Scientist: The target is the OCT domain of the GTPase Obg from Mycobacterium marinum: PVPVDDSGFDVQADGHGGFVVTGARPERWIGQTNFDNDEAVGYLADRLARLGVEEELLRLGAKPGCAVTIGEMTFDWEP

The starting binder is a nanobody: DVQLVESGGGLVQPGGSLRLSCAASGFTFEDMHMGWFRQAPGKEREFIGSIVRSRGFIFYAVSEKGRFTISRDNSKNTLYLQMNSLRPEDTAVYYCAALRFTDDGIIRYWGQGTLVTVSS

Co-folded model of the target and the binder:
Amino acid sequence: PVPVDDSGFDVQADGHGGFVVTGARPERWIGQTNFDNDEAVGYLADRLARLGVEEELLRLGAKPGCAVTIGEMTFDWEP
Amino acid sequence: DVQLVESGGGLVQPGGSLRLSCAASGFTFEDMHMGWFRQAPGKEREFIGSIVRSRGFIFYAVSEKGRFTISRDNSKNTLYLQMNSLRPEDTAVYYCAALRFTDDGIIRYWGQGTLVTVSS
Repeated sequence: PVPVDDSGFDVQADGHGGFVVTGARPERWIGQTNFDNDEAVGYLADRLARLGVEEELLRLGAKPGCAVTIGEMTFDWEP
Repeated sequence: DVQLVESGGGLVQPGGSLRLSCAASGFTFEDMHMGWFRQAPGKEREFIGSIVRSRGFIFYAVSEKGRFTISRDNSKNTLYLQMNSLRPEDTAVYYCAALRFTDDGIIRYWGQGTLVTVSS
């Protein structure tokens, strides 16, 4: 398969009021993050925001408390 | 001055619940990455979870997902930790923390802590 733009991502509804984020960079960042380290989590969140993930969730109407899954991690969303 | 003041700790029986509060002042609350840590006697301080800014993701450490809930109330400048199904191993001093990202790095602020004891 032809690689998609490495800076890109996609957000799809999961059918239960939550969303799934896919893309080489966000999934790689999840795999690289030590989730026992709050500074690392902070950097991950900053990278996701700069990529536009939070903005896209807002555009799609994500509701407070919905689940957002990226790679093997699931987060609660607070718009 | 940045201040973080925790409250809500105390003695609770196993299986019980507690809600901790962290009142924040001295910074723009909506712009801070904030979270909860705990330190049990004789152990290293342990990250519980965090929330990033006024909008964003709420992250929980894997071991605490399902029992603990982090939330915030921007109108009250307060971060909360709801703890359910408490166990004796949850006994610890619980700390609120905030991070400010600067051009030169990260500045971390701590509260003084609130003691939670889970004992029959």

Numbering each chain sequentially, how does it sit?

Colleague: CDR2 pairs its backbone with target D76 and E78, while its F57 and F59 rest on hydrophobic side chains. CDR3 lies along the target helix bearing D38, E39 and Y43. All structures and outcomes here are computed, so experiments might show otherwise.

Scientist: Would F59Y outcompete the starting design?

Colleague: No, it is predicted to lose. Binder F59 nestles against target F35, V41 and F75. The variant has no reliable pose, leaving the cause unclear.

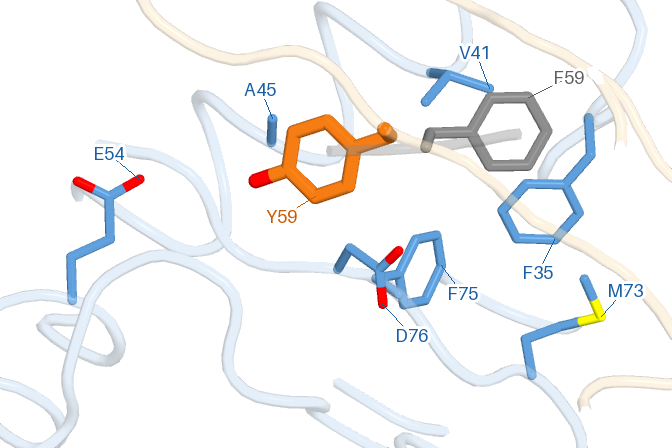
F59Y near target F35, V41 and F75, with the old side chain gray, the new one orange and target residues blue. In every panel, a dashed line is a polar contact in that particular model; the text counts only contacts that most of the models share.

Scientist: Does R108F strengthen or weaken binding?

Colleague: It is predicted to weaken it. In CDR3, R108 forms salt bridges with target D38 and E39. Phenylalanine's placement is uncertain, but it has no charge to offer that acidic pair.

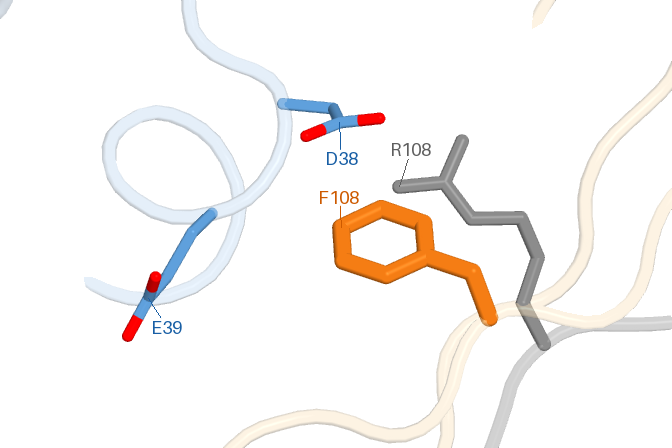
R108F beside target D38 and E39.

Scientist: Suppose I claim R55G is a better binder than the running best. Do you agree?

Colleague: I disagree; modelled binding is worse. R55 in CDR2 touches target L58 and P79. Glycine removes that side chain and may loosen the loop, though no dependable pose confirms this.

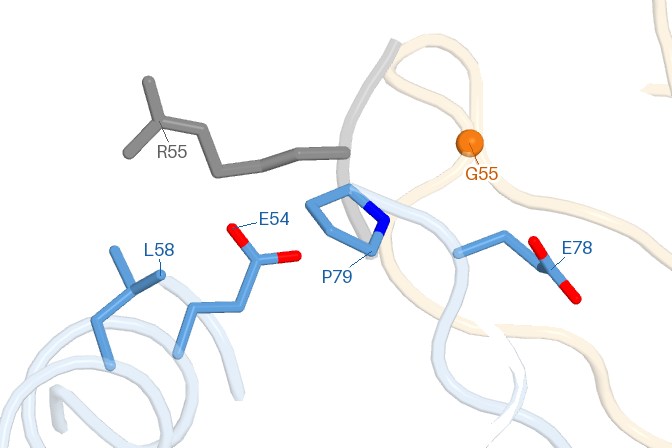
R55G near target L58 and P79.

Scientist: Is it true that F101W binds more poorly?

Colleague: Yes, that is the prediction. F101 in CDR3 lies against target G42 and Y43, where glycine lets a ring approach the helix closely. Tryptophan cannot be placed confidently and may be too bulky.

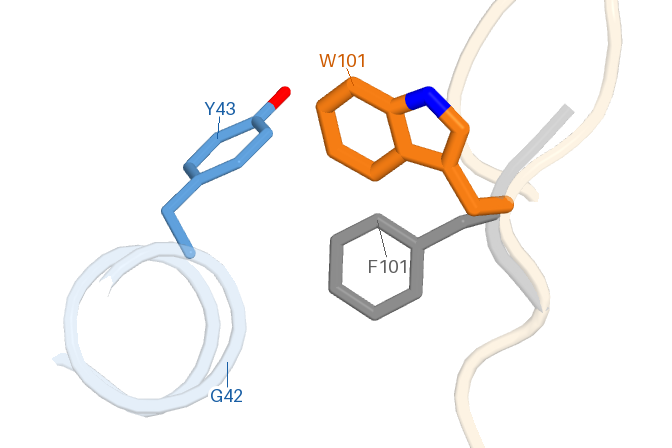
F101W laid onto the earlier design's pose, beside target G42 and Y43.

Scientist: Would F57R with L99H beat the running best?

Colleague: No, the pair is expected to lose. Binder F57 sits among target L48, V53, L57, V68, F75 and W77, and L99 in CDR3 touches target D38 and E39. Burying a charge in that hydrophobic patch is probably costly, but the pose is uncertain and either edit could be responsible.

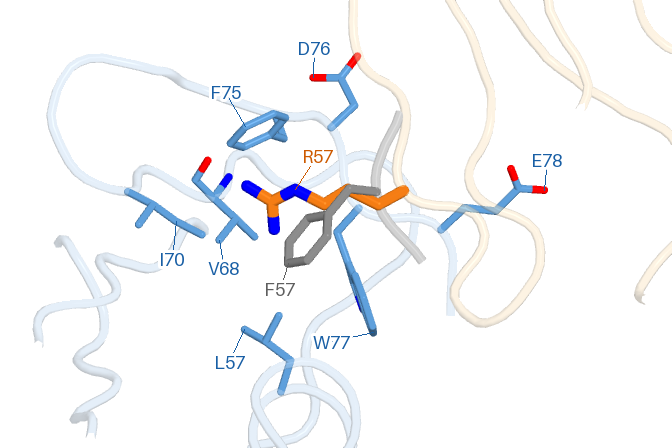
F57R laid onto the earlier design's pose, near target L57, V68, F75 and W77.

Scientist: Which way does M32Y move binding?

Colleague: It is predicted to strengthen it greatly, and becomes the running best. Neither residue at this CDR1 position keeps steady contact with the target. However, neighbouring H33 trades its contact with target V41 for hydrogen bonds to D46 and the G42 backbone, and framework F47 gains target N37. Tyrosine may therefore act indirectly, by shaping the loop.

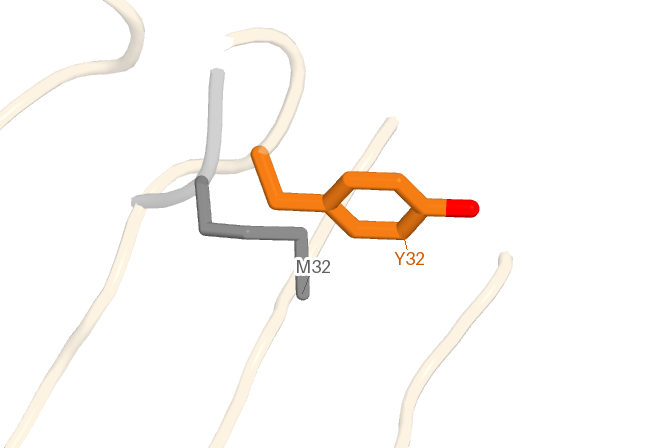
M32Y, with no target residue close enough to draw.

Scientist: I claim adding V52S and R55Y makes a better binder. Agree or disagree?

Colleague: I agree; predicted binding improves, and both CDR2 edits carry forward. Binder R55 touches target P79, whereas Y55 lies against E54, L58 and W77. Binder V52 rests on target A45, while S52 only grazes A45 and E54. Binder A61 also gains target D36. The ring's broader packing may help, but neither edit is tested alone.

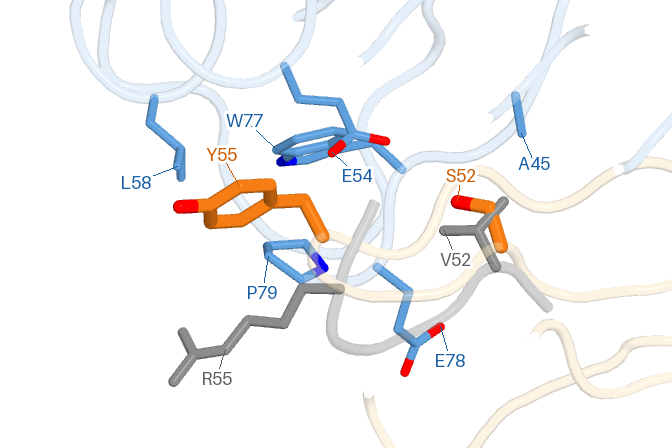
V52S and R55Y near target A45, E54, L58 and W77.

Scientist: Is F101K a poorer binder than this running best?

Colleague: Yes, far poorer in the prediction. Binder F101 now covers target E39, G42 and Y43. Lysine has no reliable placement despite the nearby acids, suggesting that nonpolar packing matters more here than charge.

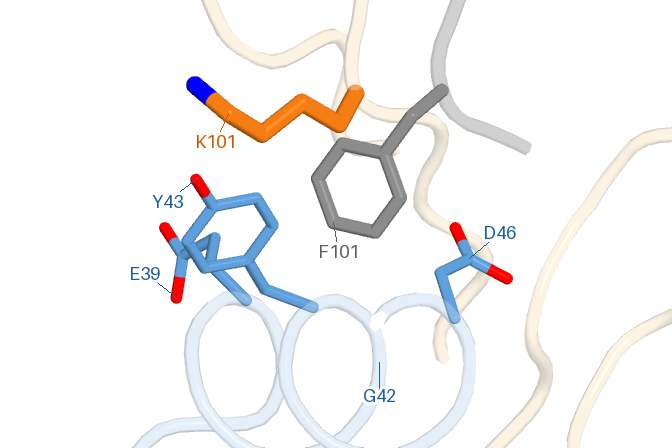
F101K near target E39, G42, Y43 and D46.

Scientist: Would F59S outcompete the running best?

Colleague: No, it is expected to lose heavily. Binder F59 now contacts target F35, V41, A45 and F75. The variant's pose is unresolved, but small, polar serine would probably leave that pocket unfilled.

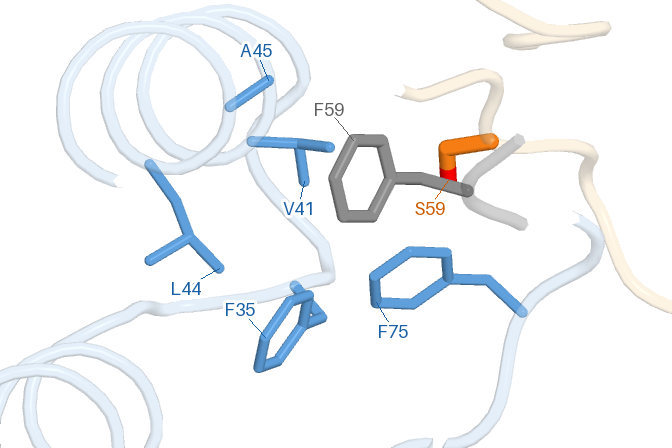
F59S among target F35, V41, A45 and F75.

Scientist: Does F57M strengthen or weaken binding?

Colleague: Neither; predicted binding stays about the same, so F57 remains. Its ring touches target E54, L57, V68 and W77, while methionine reaches F75 and W77. A flexible hydrophobic chain apparently serves here too.

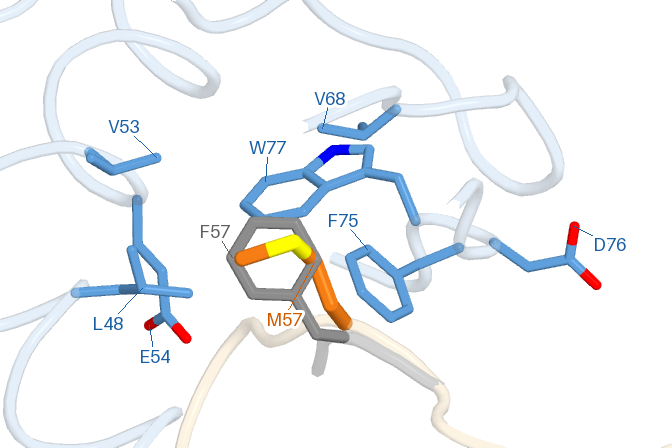
F57M near target V68, F75 and W77.

Scientist: Then I claim F59M improves on the running best. Agreed?

Colleague: No, computed binding is far worse. It removes the ring lying against target F35, V41, A45 and F75, and yields no trustworthy pose. Hydrophobicity alone seems insufficient in this pocket.

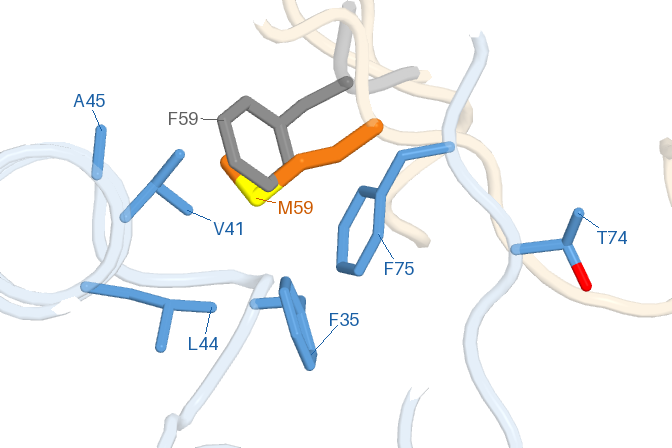
F59M among target F35, V41, A45 and F75.

Scientist: Is it true that F59L binds more poorly?

Colleague: Yes, it is predicted to be much weaker. Leucine keeps target F35, V41 and F75 but loses A45. Elsewhere, binder F57 gains target F75 and binder A61 loses target D36. These modest shifts hardly explain the drop; perhaps a branched chain cannot fill the space as a flat ring does.

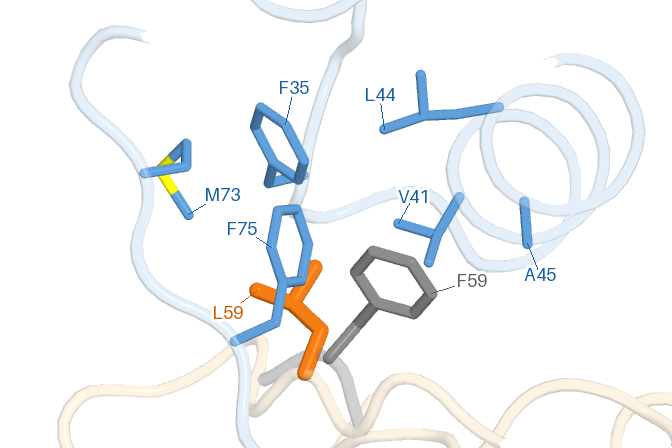
F59L among target F35, V41, A45 and F75.

Scientist: Would F101I win against the running best?

Colleague: Plausibly not; they are predicted to be evenly matched, and F101 stays. Isoleucine keeps target G42 and Y43 but drops E39. Binder F57 gains target L48, while binder Y55 and L99 lose packing against target E54 and D38 respectively. An aromatic ring seems optional here.

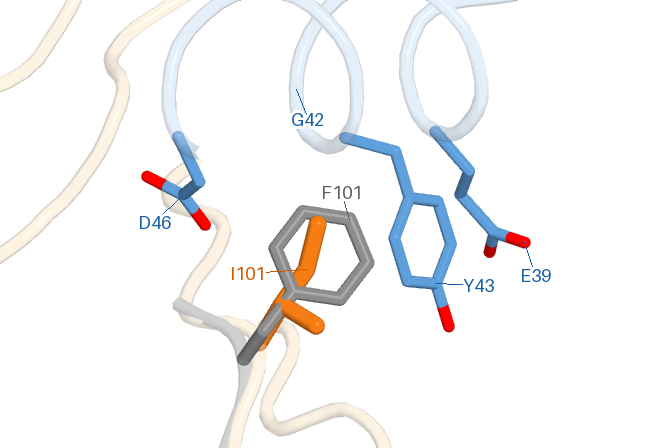
F101I beside target E39, G42 and Y43.

Scientist: Do Y55K and F57W together strengthen or weaken binding?

Colleague: Neither; modelled binding is about equal, and neither is kept. Binder K55 only brushes target E78 and P79, giving up tyrosine's hold on E54, L58 and W77. Binder W57 adds target A45, L48, V53 and F75, plus a hydrogen bond to E54, and framework F47 gains target V41. Gains and losses might cancel, but the pair cannot show that either edit helps.

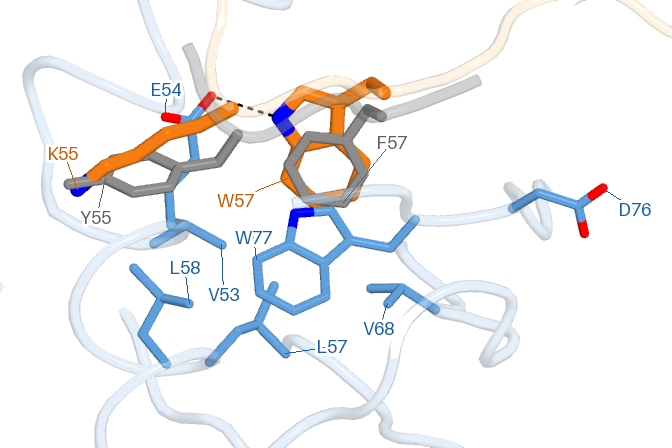
Y55K and F57W near target V53, E54, L58 and W77.

Scientist: Suppose I claim F59Y improves the current running best. Do you agree?

Colleague: I do; it is predicted to bind better and becomes the running best. Tyrosine keeps target F35, V41 and F75 and exchanges A45 for M73. Binder F57 gains target F75, although binder A61 and V62 lose their contacts with target D36. The same edit loses in the starting design, so the intervening edits may seat the binder in a way that accommodates the hydroxyl.

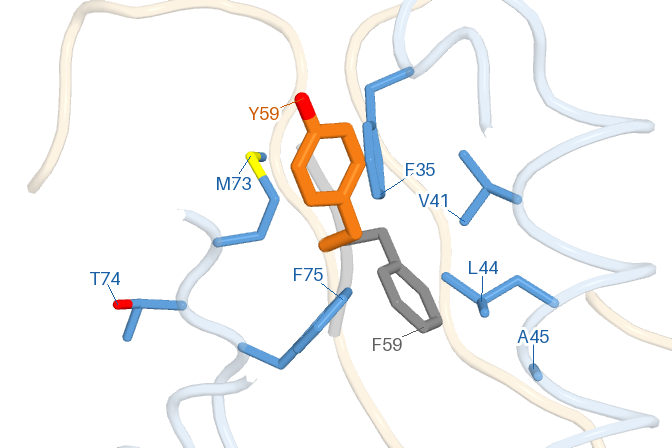
F59Y among target F35, V41, M73 and F75.

Scientist: Does adding F57W alone give a poorer binder?

Colleague: Yes, predicted binding falls. Tryptophan retains phenylalanine's contacts and adds target L48, V53 and a hydrogen bond to E54. The contacts do not explain the loss, though the larger ring might introduce strain.

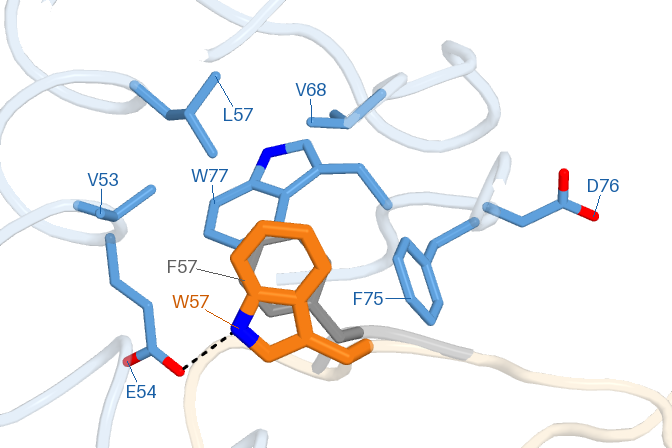
F57W near target V53, E54, L57 and W77.

Scientist: Would I58R outcompete the running best?

Colleague: No, it is expected to lose. I58 in CDR2 pairs with the backbone of target D76 and rests against D76 and E78. Arginine preserves this and adds salt bridges to both. Possibly these do not repay the cost of desolvation and of losing strand-favoring isoleucine.

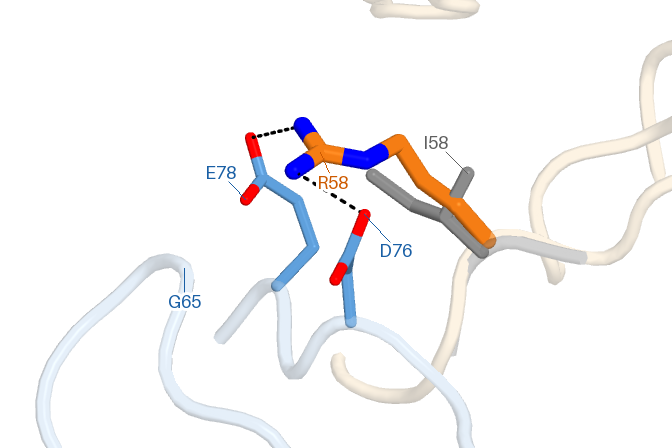
I58R beside target D76 and E78.

Scientist: Which design is best overall?

Colleague: The one carrying M32Y, V52S, R55Y and F59Y: DVQLVESGGGLVQPGGSLRLSCAASGFTFEDYHMGWFRQAPGKEREFIGSISRSYGFIYYAVSEKGRFTISRDNSKNTLYLQMNSLRPEDTAVYYCAALRFTDDGIIRYWGQGTLVTVSS

It is predicted to bind far better than the start, with moderate confidence in its interface.

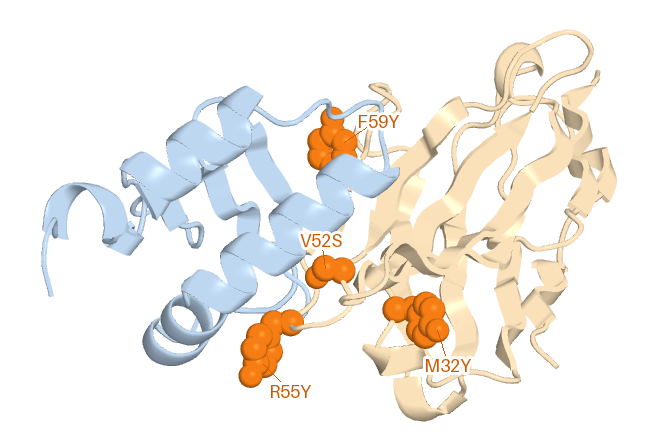
The final complex, with the target pale blue, the binder pale orange and side chains differing from the start as orange spheres.

Scientist: What does this target want from a binder?

Colleague: The predictions favor a CDR2 whose G56 and I58 pair with the target's backbone, flanked by hydrophobic packing. Binder position 59 wants an aromatic ring, with tyrosine preferred only alongside the other retained edits. Position 57 takes phenylalanine or methionine, and Y55 is favored together with S52. In CDR1, Y32 may help H33 hydrogen-bond to the target helix. In CDR3, they favor phenylalanine or isoleucine at 101, and R108 facing target D38 and E39.

They disfavor serine, methionine or leucine at binder position 59, glycine at 55, lysine at 101, arginine at 58, and tryptophan as a lone edit at 57 or 101. Extra contacts do not by themselves mean better predicted binding.